Designing a minibinder for a RelE/ParE family toxin

The target is a RelE/ParE family toxin from a type II toxin-antitoxin system in Methylosinus, or possibly one domain of that protein. The site is a mostly helical surface bordered by strands, where hydrophobic side chains lie among charged ones.

Target sequence: MRKLVYRLAANRDLKDIADFIGETSGDLDAGLAVADRFRAQCAKLAASPILLGRPREELSPGLRGYLFRDYIIFFRCTDERLEIVNILHSRRDLAATLDSSDGSP

Starting binder, 70 residues long: SNFFSGFMLAVLRDYINNFKGIIDAIENGEDEDENLDESDYQEAKSFHREAVRAYKRREKEEAEEEEESQ

The two are predicted to dock like this:
């Protein structure tokens, strides 16, 4: 079973999602609950003996995407790990965002 | 700052371990895949610190709740 880890960028994404939901709903606890649901889904991906989601080689070598709650959980399997790369809204410009994972907005 | 305070101990422990892993990777020069800079390093340390603070606070709250239910 692979160890689940989150990139710093994925941790930012989770916080941004919680903040966005909390702000738009007027309920900070709703945003935190959504973050918990994303974490639970990521844990299911890591525990699965079969790699879930769709290959997204066109965005980055080895990248996979799993659609969840209007977001795509982007992840990669490396040696002994399932690494969450980003969690991005499905209607964003994904190519520009994932290309900027090297530090450019 | 309030992001971490709403999570259970098990979730906070996972955050703490994750941020420590990121920090260690940067300090050992093992973060090449993520291309992190000094600003990212300071942010990871800040996240780790906040998660630890939230953990200690939650741990104290749960001990107090257990005493009240005894």
């Amino acid at each position: 079973m692979r160890k689940l880890v989150y990139r710093l960028a994925a941790n930012r994404d989770l916080k941004d999602i919680a903040d966005f939901i909390g702000e738009t709903s007027g309920d900070l606890d709703a945003g935190l609950a959504v973050a918990d649901r994303f974490r639970a889904q990521c844990a299911k991906l890591a525990a699965s003996p079969i790699l879930l989601g769709r290959p997204r080689e066109e965005l980055s070598p080895g990248l996979r995407g799993y659609l969840f709650r209007d977001y795509i959980i982007f992840f990669r399997c490396t040696d002994e790990r399932l690494e969450i790369v980003n969690i991005l809204h499905s209607r964003r410009d994904l190519a520009a965002t994932l290309d900027s994972s090297d530090g450019s907005p | 700052s309030n992001f971490f305070s709403g999570f259970m101990l098990a979730v906070l422990r996972d955050y703490i371990n994750n941020f420590k892993g990121i920090i260690d990777a940067i300090e050992n020069g093992e973060d090449e895949d993520e291309n992190l800079d000094e600003s990212d390093y300071q942010e990871a340390k800040s996240f780790h610190r906040e998660a630890v603070r939230a953990y200690k606070r939650r741990e104290k709250e749960e001990a107090e709740e257990e005493e009240e239910s005894q």

All structures and binding outcomes here are computed predictions, and none has been measured in an assay.

The binder's opening loop puts Phe3 and Phe7 against the target's helices, while its first helix passes target Arg39 and Tyr6. A connecting loop reaches the target's backbone through Glu34, and the second helix faces target Leu8 and Arg12.

The first variant, D14G, removes a first-helix aspartate that forms a salt bridge with target Arg39. With this mutation alone, the binder is predicted to underperform the starting design, which remains the running best. No reliable pose emerges, but losing a charge pair and putting flexible glycine in a helix are both plausible costs.

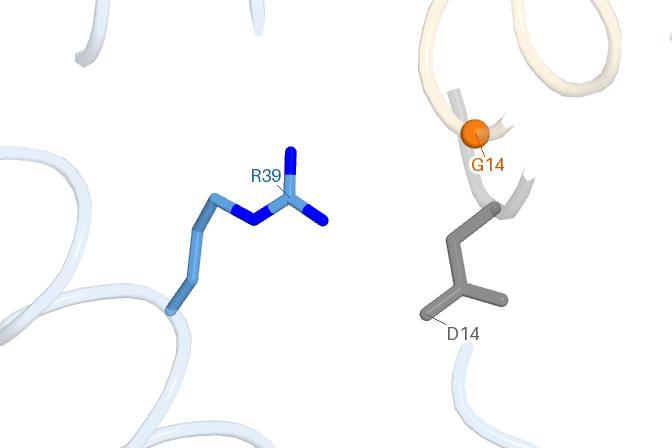
D14G near target Arg39, with the old side chain in gray, the new residue in orange and the target in blue. These views use one predicted model apiece and draw its polar contacts as dashes; the text goes by what most predictions agree on, which may be fewer bonds.

V11T changes a first-helix valine that rests against target Arg39. In this model, it appears to leave the binder far better at binding, and the variant becomes the running best. Thr11 still rests on that arginine, while binder Asn18 loses a hydrogen bond to target Asn11. These contacts do not explain the gain, though a hydroxyl on a valine-sized side chain may suit the polar surroundings.

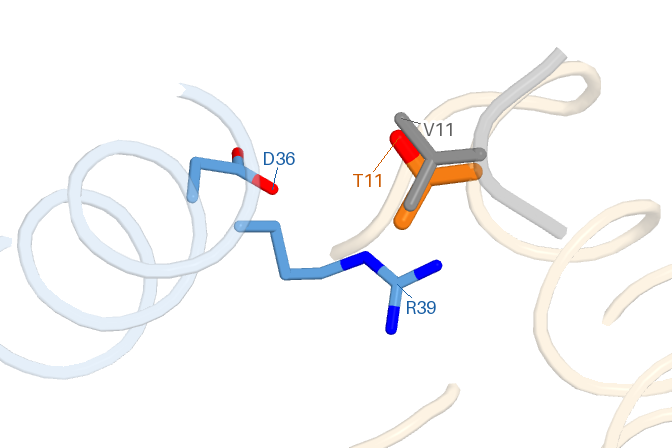
V11T beside target Asp36 and Arg39.

Next come G6Y, F19H and L36F. The binder's loop residues Gly6 and Leu36 graze target Leu32 and Leu8, respectively, and its first-helix Phe19 lies against target Asn11. Against the running best, this variant likely loses on binding by a wide margin. The model cannot place it with confidence; perhaps the added rings crowd the loops.

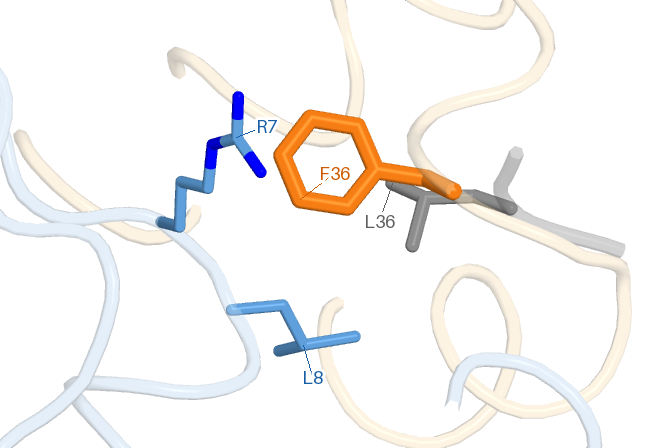
L36F laid onto the earlier pose, near target Arg7 and Leu8.

I22Q, A44R and F47Y all surround target Leu8, which binder Ile22 and Phe47 press against and Ala44 brushes. The predicted interface is far worse than that of the running best. No dependable pose results, possibly because more polar side chains make a poor cover for a leucine.

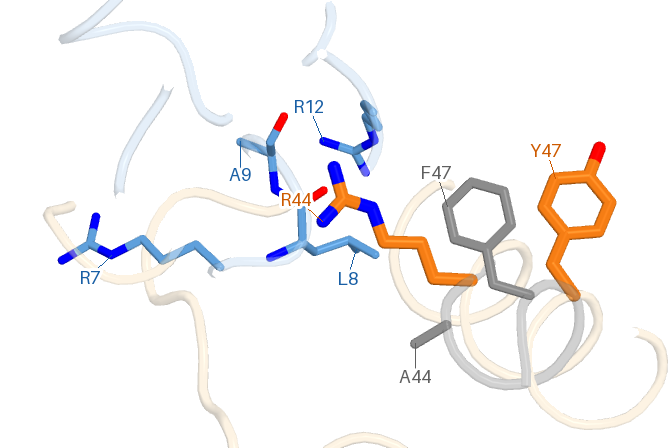
F47Y and A44R laid onto the earlier pose, with target Arg7, Leu8, Ala9 and Arg12.

Another variant combines F3Y, D14G and F47W. Binder Phe3 covers target Leu14, Lys15, Ala18, Leu32 and Ala35, while Asp14 pairs with target Arg39 and Phe47 meets target Leu8. Per the model, the combination probably enhances recognition, and all three mutations carry forward.

Tyr3 keeps target Lys15, Ala18 and Leu32, and Trp47 spans target Leu8, Asn11 and Arg12. Gly14 hardly reaches target Arg39, and binder Asp33 loses a salt bridge to target Arg7. Since D14G fared worse alone in the starting design, the aromatic changes may supply the gain, perhaps through tryptophan's broader ring, but neither is tested separately.

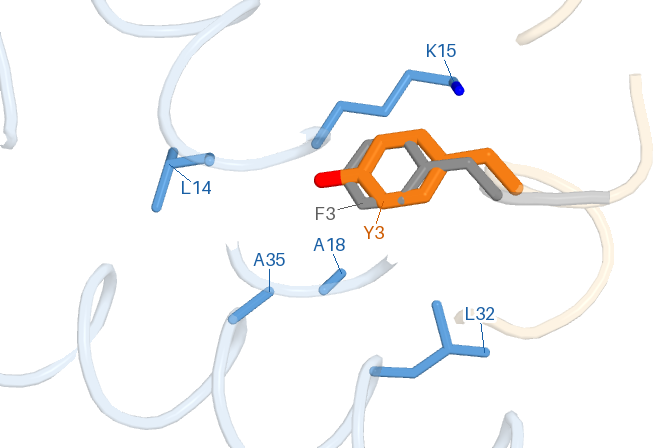
F3Y among target Leu14, Lys15, Ala18, Leu32 and Ala35.

R13Q, N17D and F19L alter the first helix, where Arg13 and Asn17 make no lasting target contact and Phe19 touches target Asn11. Placed in the running best, they shift predicted binding favorably and are kept.

Gln13 and Asp17 stay off the target, and Leu19 only skims target Leu8. Binder Glu34 and Leu36 now pack against that leucine, while Trp47 trades it for target Lys15. This repacking may be the benefit, though no single mutation can be credited.

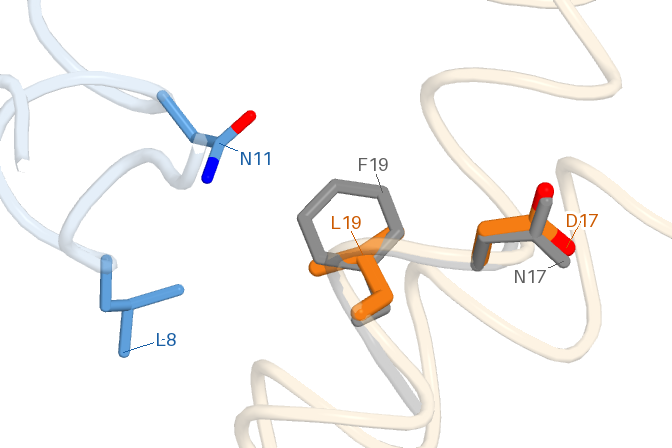
F19L and N17D with target Leu8 and Asn11.

Y3F, E34Q and S39D follow. Tyr3 lies on target Lys15, Ala18 and Leu32, and second-helix Ser39 has no steady partner. Glu34 packs against target Arg7 and Leu8 and hydrogen-bonds to the target backbone at Leu8 and Ala9. With these mutations included, the binder is expected to underperform the running best.

Phe3 keeps the tyrosine's contacts, but Gln34 retains only target Arg7. Binder Phe7 also leaves target Ala35, and Leu36 leaves target Leu8. The lost hydrogen bonds are a likely cost, since a carboxylate offers backbone NH groups two acceptor oxygens and an amide only one.

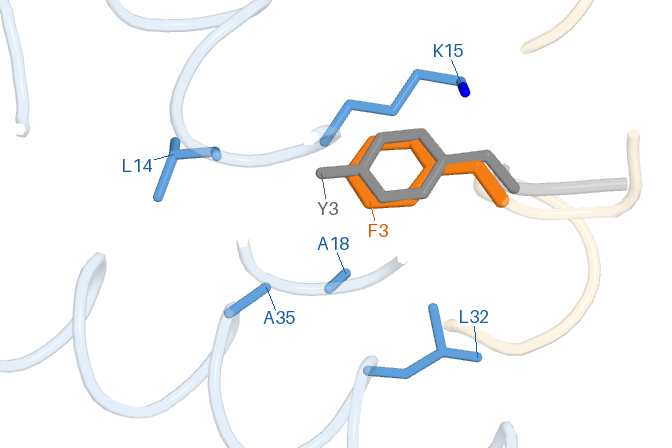
Y3F beside target Lys15, Ala18 and Leu32.

Y3F, T11V and W47F restore three starting residues. In the running best, Tyr3 occupies its helical patch, Thr11 now hydrogen-bonds to target Asp36, and Trp47 covers target Asn11, Arg12 and Lys15. In this model, the reversions appear to leave the binder much worse at binding. The pose is uncertain, but valine cannot make threonine's hydrogen bond and phenylalanine offers less surface than tryptophan, so either could matter.

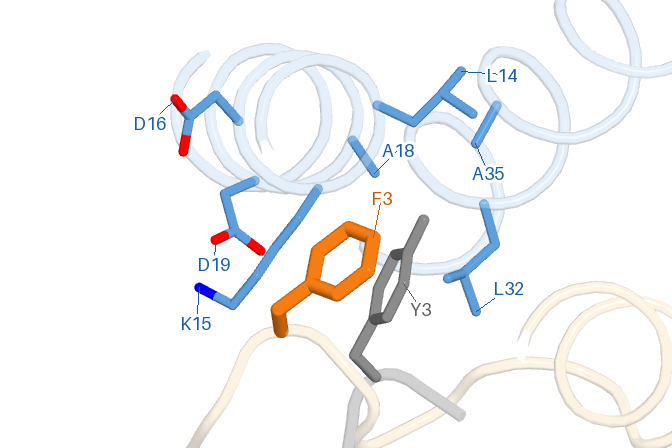
Y3F with target residues including Lys15, Asp16, Ala18, Asp19 and Leu32.

Y3Q, L36I and E43L change the ring on target Lys15, Ala18 and Leu32, a leucine against target Leu8, and a second-helix glutamate paired with target Arg12. Against the running best, the set likely loses heavily on binding. It finds no convincing placement, perhaps because it gives up both aromatic packing and a salt bridge.

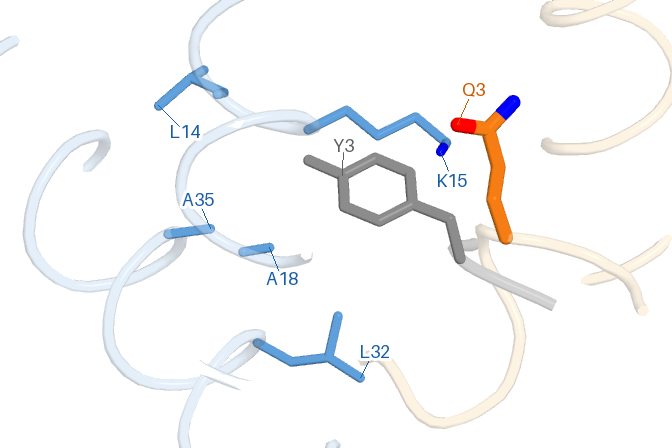
Y3Q laid onto the earlier pose, near target Lys15, Ala18 and Leu32.

F7Y, Y15R and E34D come next. Phe7 touches target Leu32, Ala35 and Asp36, Tyr15 leans on target Arg39, and Glu34 holds the target backbone. The interface is predicted to be far poorer than that of the running best. With no trustworthy pose, the causes are guesses: Arg15 may repel target Arg39, and Asp34 may be too short to reach the backbone.

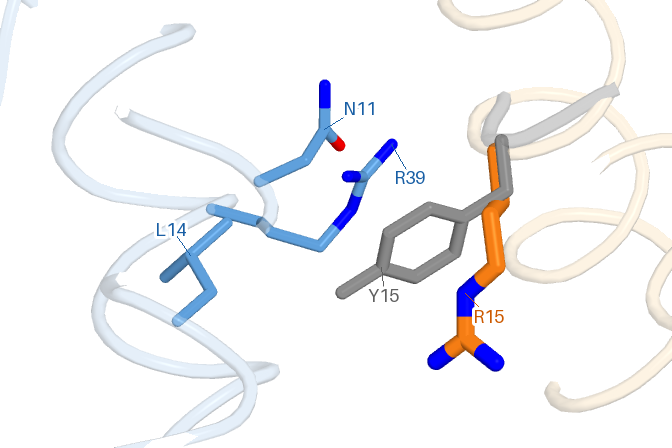
Y15R laid onto the earlier pose, with target Asn11, Leu14 and Arg39.

G6R, Y15D and E34Y replace the glycine grazing target Leu32, the tyrosine on target Arg39 and the backbone-binding glutamate. Per the model, they probably impair recognition severely.

Arg6 gains a salt bridge to target Asp29, Asp15 gains one to target Arg39, and Tyr34 hydrogen-bonds to target Glu83. Binder Tyr3 and Phe7 also reach target Arg39. However, position 34 loses its backbone bonds, Thr11 releases target Asp36, and packing on target Ala35 and Leu8 thins. The new charge pairs seem unable to repay those losses.

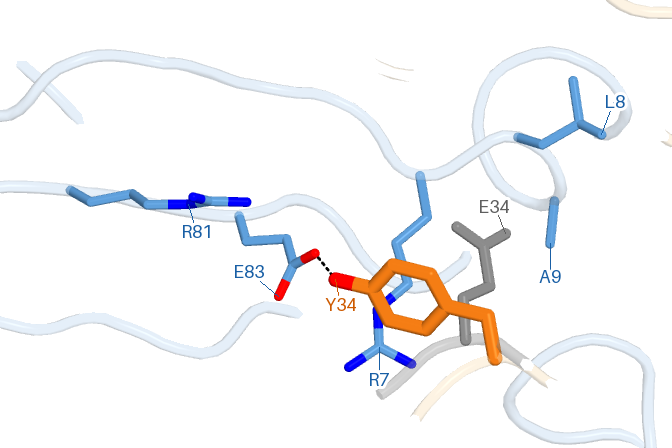
E34Y among target Arg7, Leu8, Ala9, Arg81 and Glu83.

Y3F, W47M and R57K change the tyrosine on the helical patch, the tryptophan over target Asn11, Arg12 and Lys15, and a second-helix arginine with no stable target contact. Introduced into the running best, they shift predicted binding sharply for the worse. Phe3 adds target Leu14, but Met47 only brushes target Leu8 and Asn11, and binder Phe7, Thr11 and Leu36 each lose a contact. Removing the broad tryptophan ring is a plausible cause.

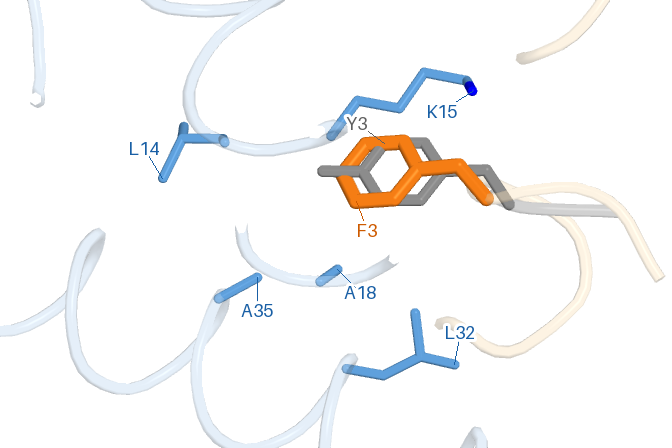
Y3F against target Leu14, Lys15, Ala18 and Leu32.

Y3F, T11I and E34Q alter that same tyrosine and the residues hydrogen-bonded to target Asp36 and the backbone of target Leu8 and Ala9. Carrying all three, the binder is expected to fall far short of the running best. Phe3 still packs well, but Ile11 scarcely meets target Asp36 and Arg39, and Gln34 keeps only target Arg7. Losing hydrogen bonds at both sites probably contributes.

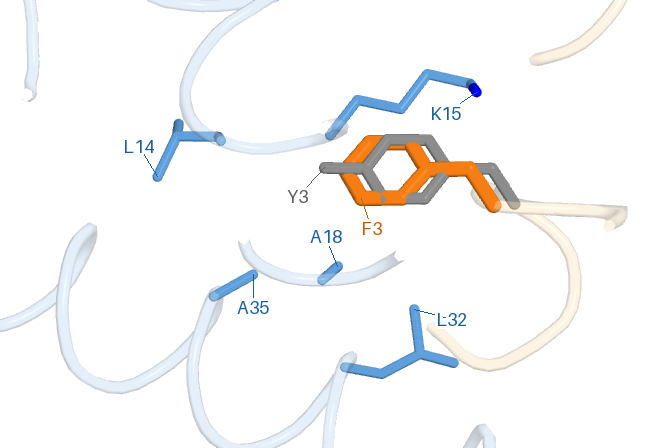
Y3F with target Leu14, Lys15, Ala18, Leu32 and Ala35.

F7L, D33G and E34L are all loop mutations. Phe7 sits on target Leu32, Ala35 and Asp36, Asp33 lies near the like charge of target Glu83, and Glu34 grips the target backbone. In this model, the variant appears far worse at binding, and its position is unresolved. Any relief from charge repulsion may be outweighed by losing the ring and the backbone bonds.

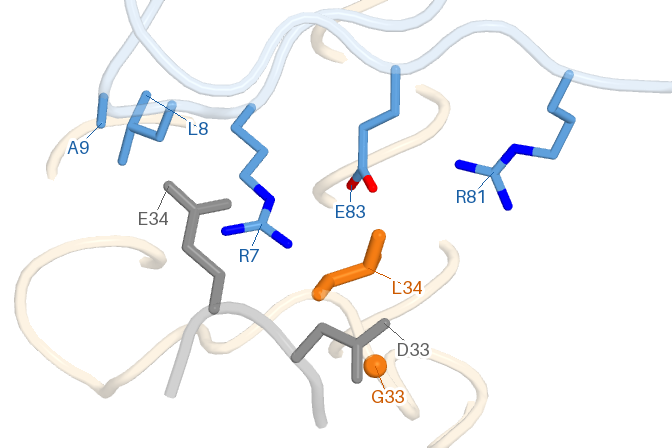
E34L and D33G near target Arg7, Leu8, Ala9 and Glu83.

E43D shortens the glutamate paired with target Arg12. Against the running best, it likely ties on binding, and it is not carried forward. Asp43 keeps the salt bridge, suggesting that either acid can reach.

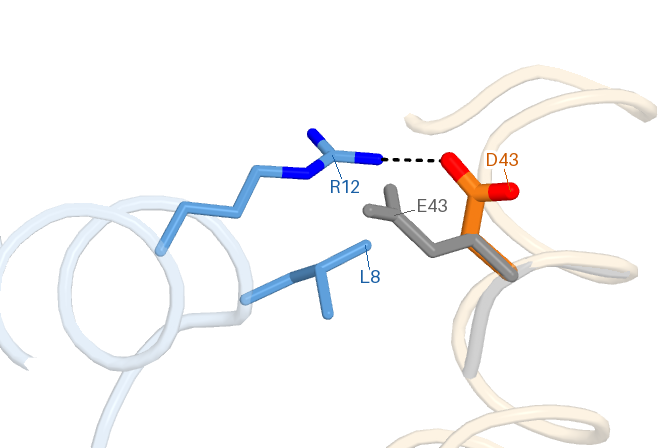
E43D beside target Leu8 and Arg12.

D17N, N18Q and A54E arrive together. Asn18 packs against target Tyr6 and hydrogen-bonds to its backbone, whereas binder Asp17 and Ala54 have no regular target partners. The predicted interface is much worse than that of the running best. No firm pose is available, but glutamine's extra carbon could misalign the hydrogen bond.

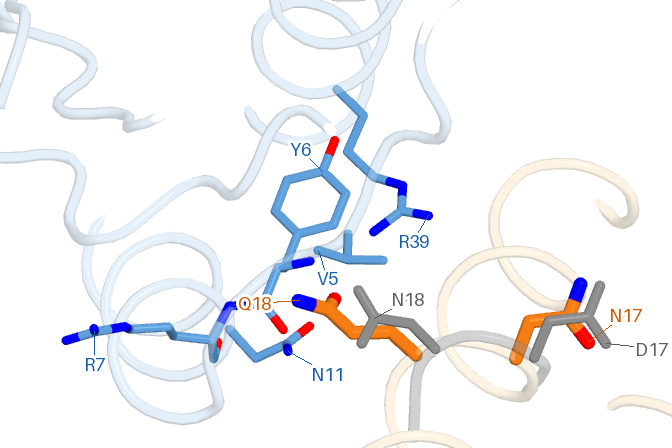
N18Q and D17N laid onto the earlier pose, near target Val5, Tyr6, Arg7 and Asn11.

Y3P replaces the ring lying on target Lys15, Ala18 and Leu32. Per the model, it probably impairs recognition greatly, and no clear pose remains. Proline lacks the aromatic ring's reach and restricts the backbone, either of which could unseat the loop.

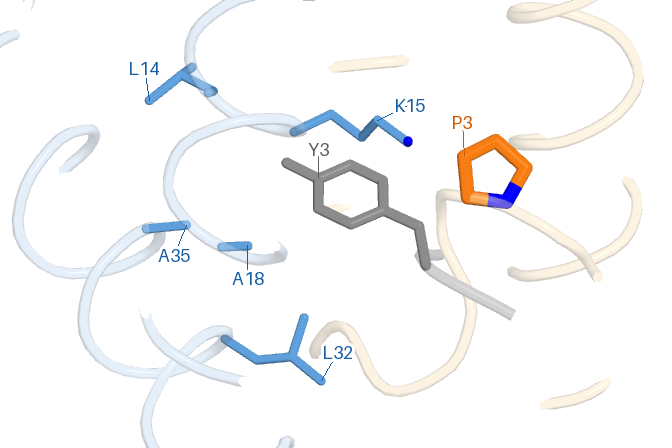
Y3P near target Lys15, Ala18 and Leu32.

The best design overall carries F3Y, V11T, R13Q, D14G, N17D, F19L and F47W. It is predicted to bind far better than the start, with a confidently modelled interface.

Final sequence: SNYFSGFMLATLQGYIDNLKGIIDAIENGEDEDENLDESDYQEAKSWHREAVRAYKRREKEEAEEEEESQ

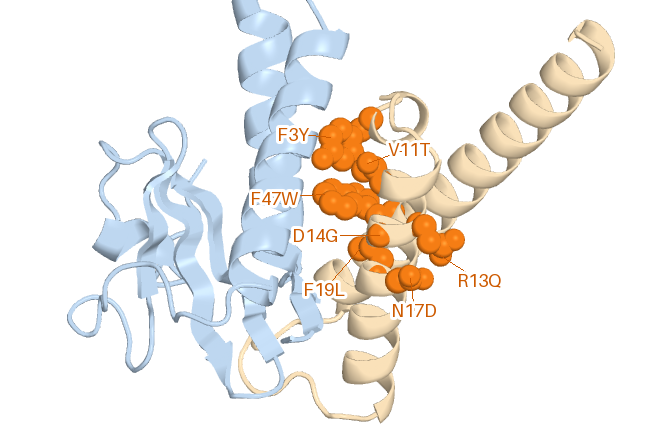
The final complex, with the target pale blue, the binder pale orange and side chains that differ from the start as orange spheres.

The predictions favor aromatic packing supported by well-placed hydrogen bonds. Binder Tyr3 and Phe7 cover the patch around target Leu32, Tyr15 meets target Arg39, and Trp47 spans target Asn11, Arg12 and Lys15. Hydrophobic Ile22 and Leu36 flank target Leu8, while acids at binder positions 40 and 43 pair with target Arg12, with either length tolerated at 43.

Small, polar Thr11, which ends up bonded to target Asp36, is the one gain traced to a single mutation. The predictions also favor keeping Asn18 and Glu34 on the target backbone, although that evidence comes from combined mutations. They argue against proline at binder position 3 and, less directly, against shrinking Trp47, adding polar groups around target Leu8, or trading backbone hydrogen bonds for new salt bridges.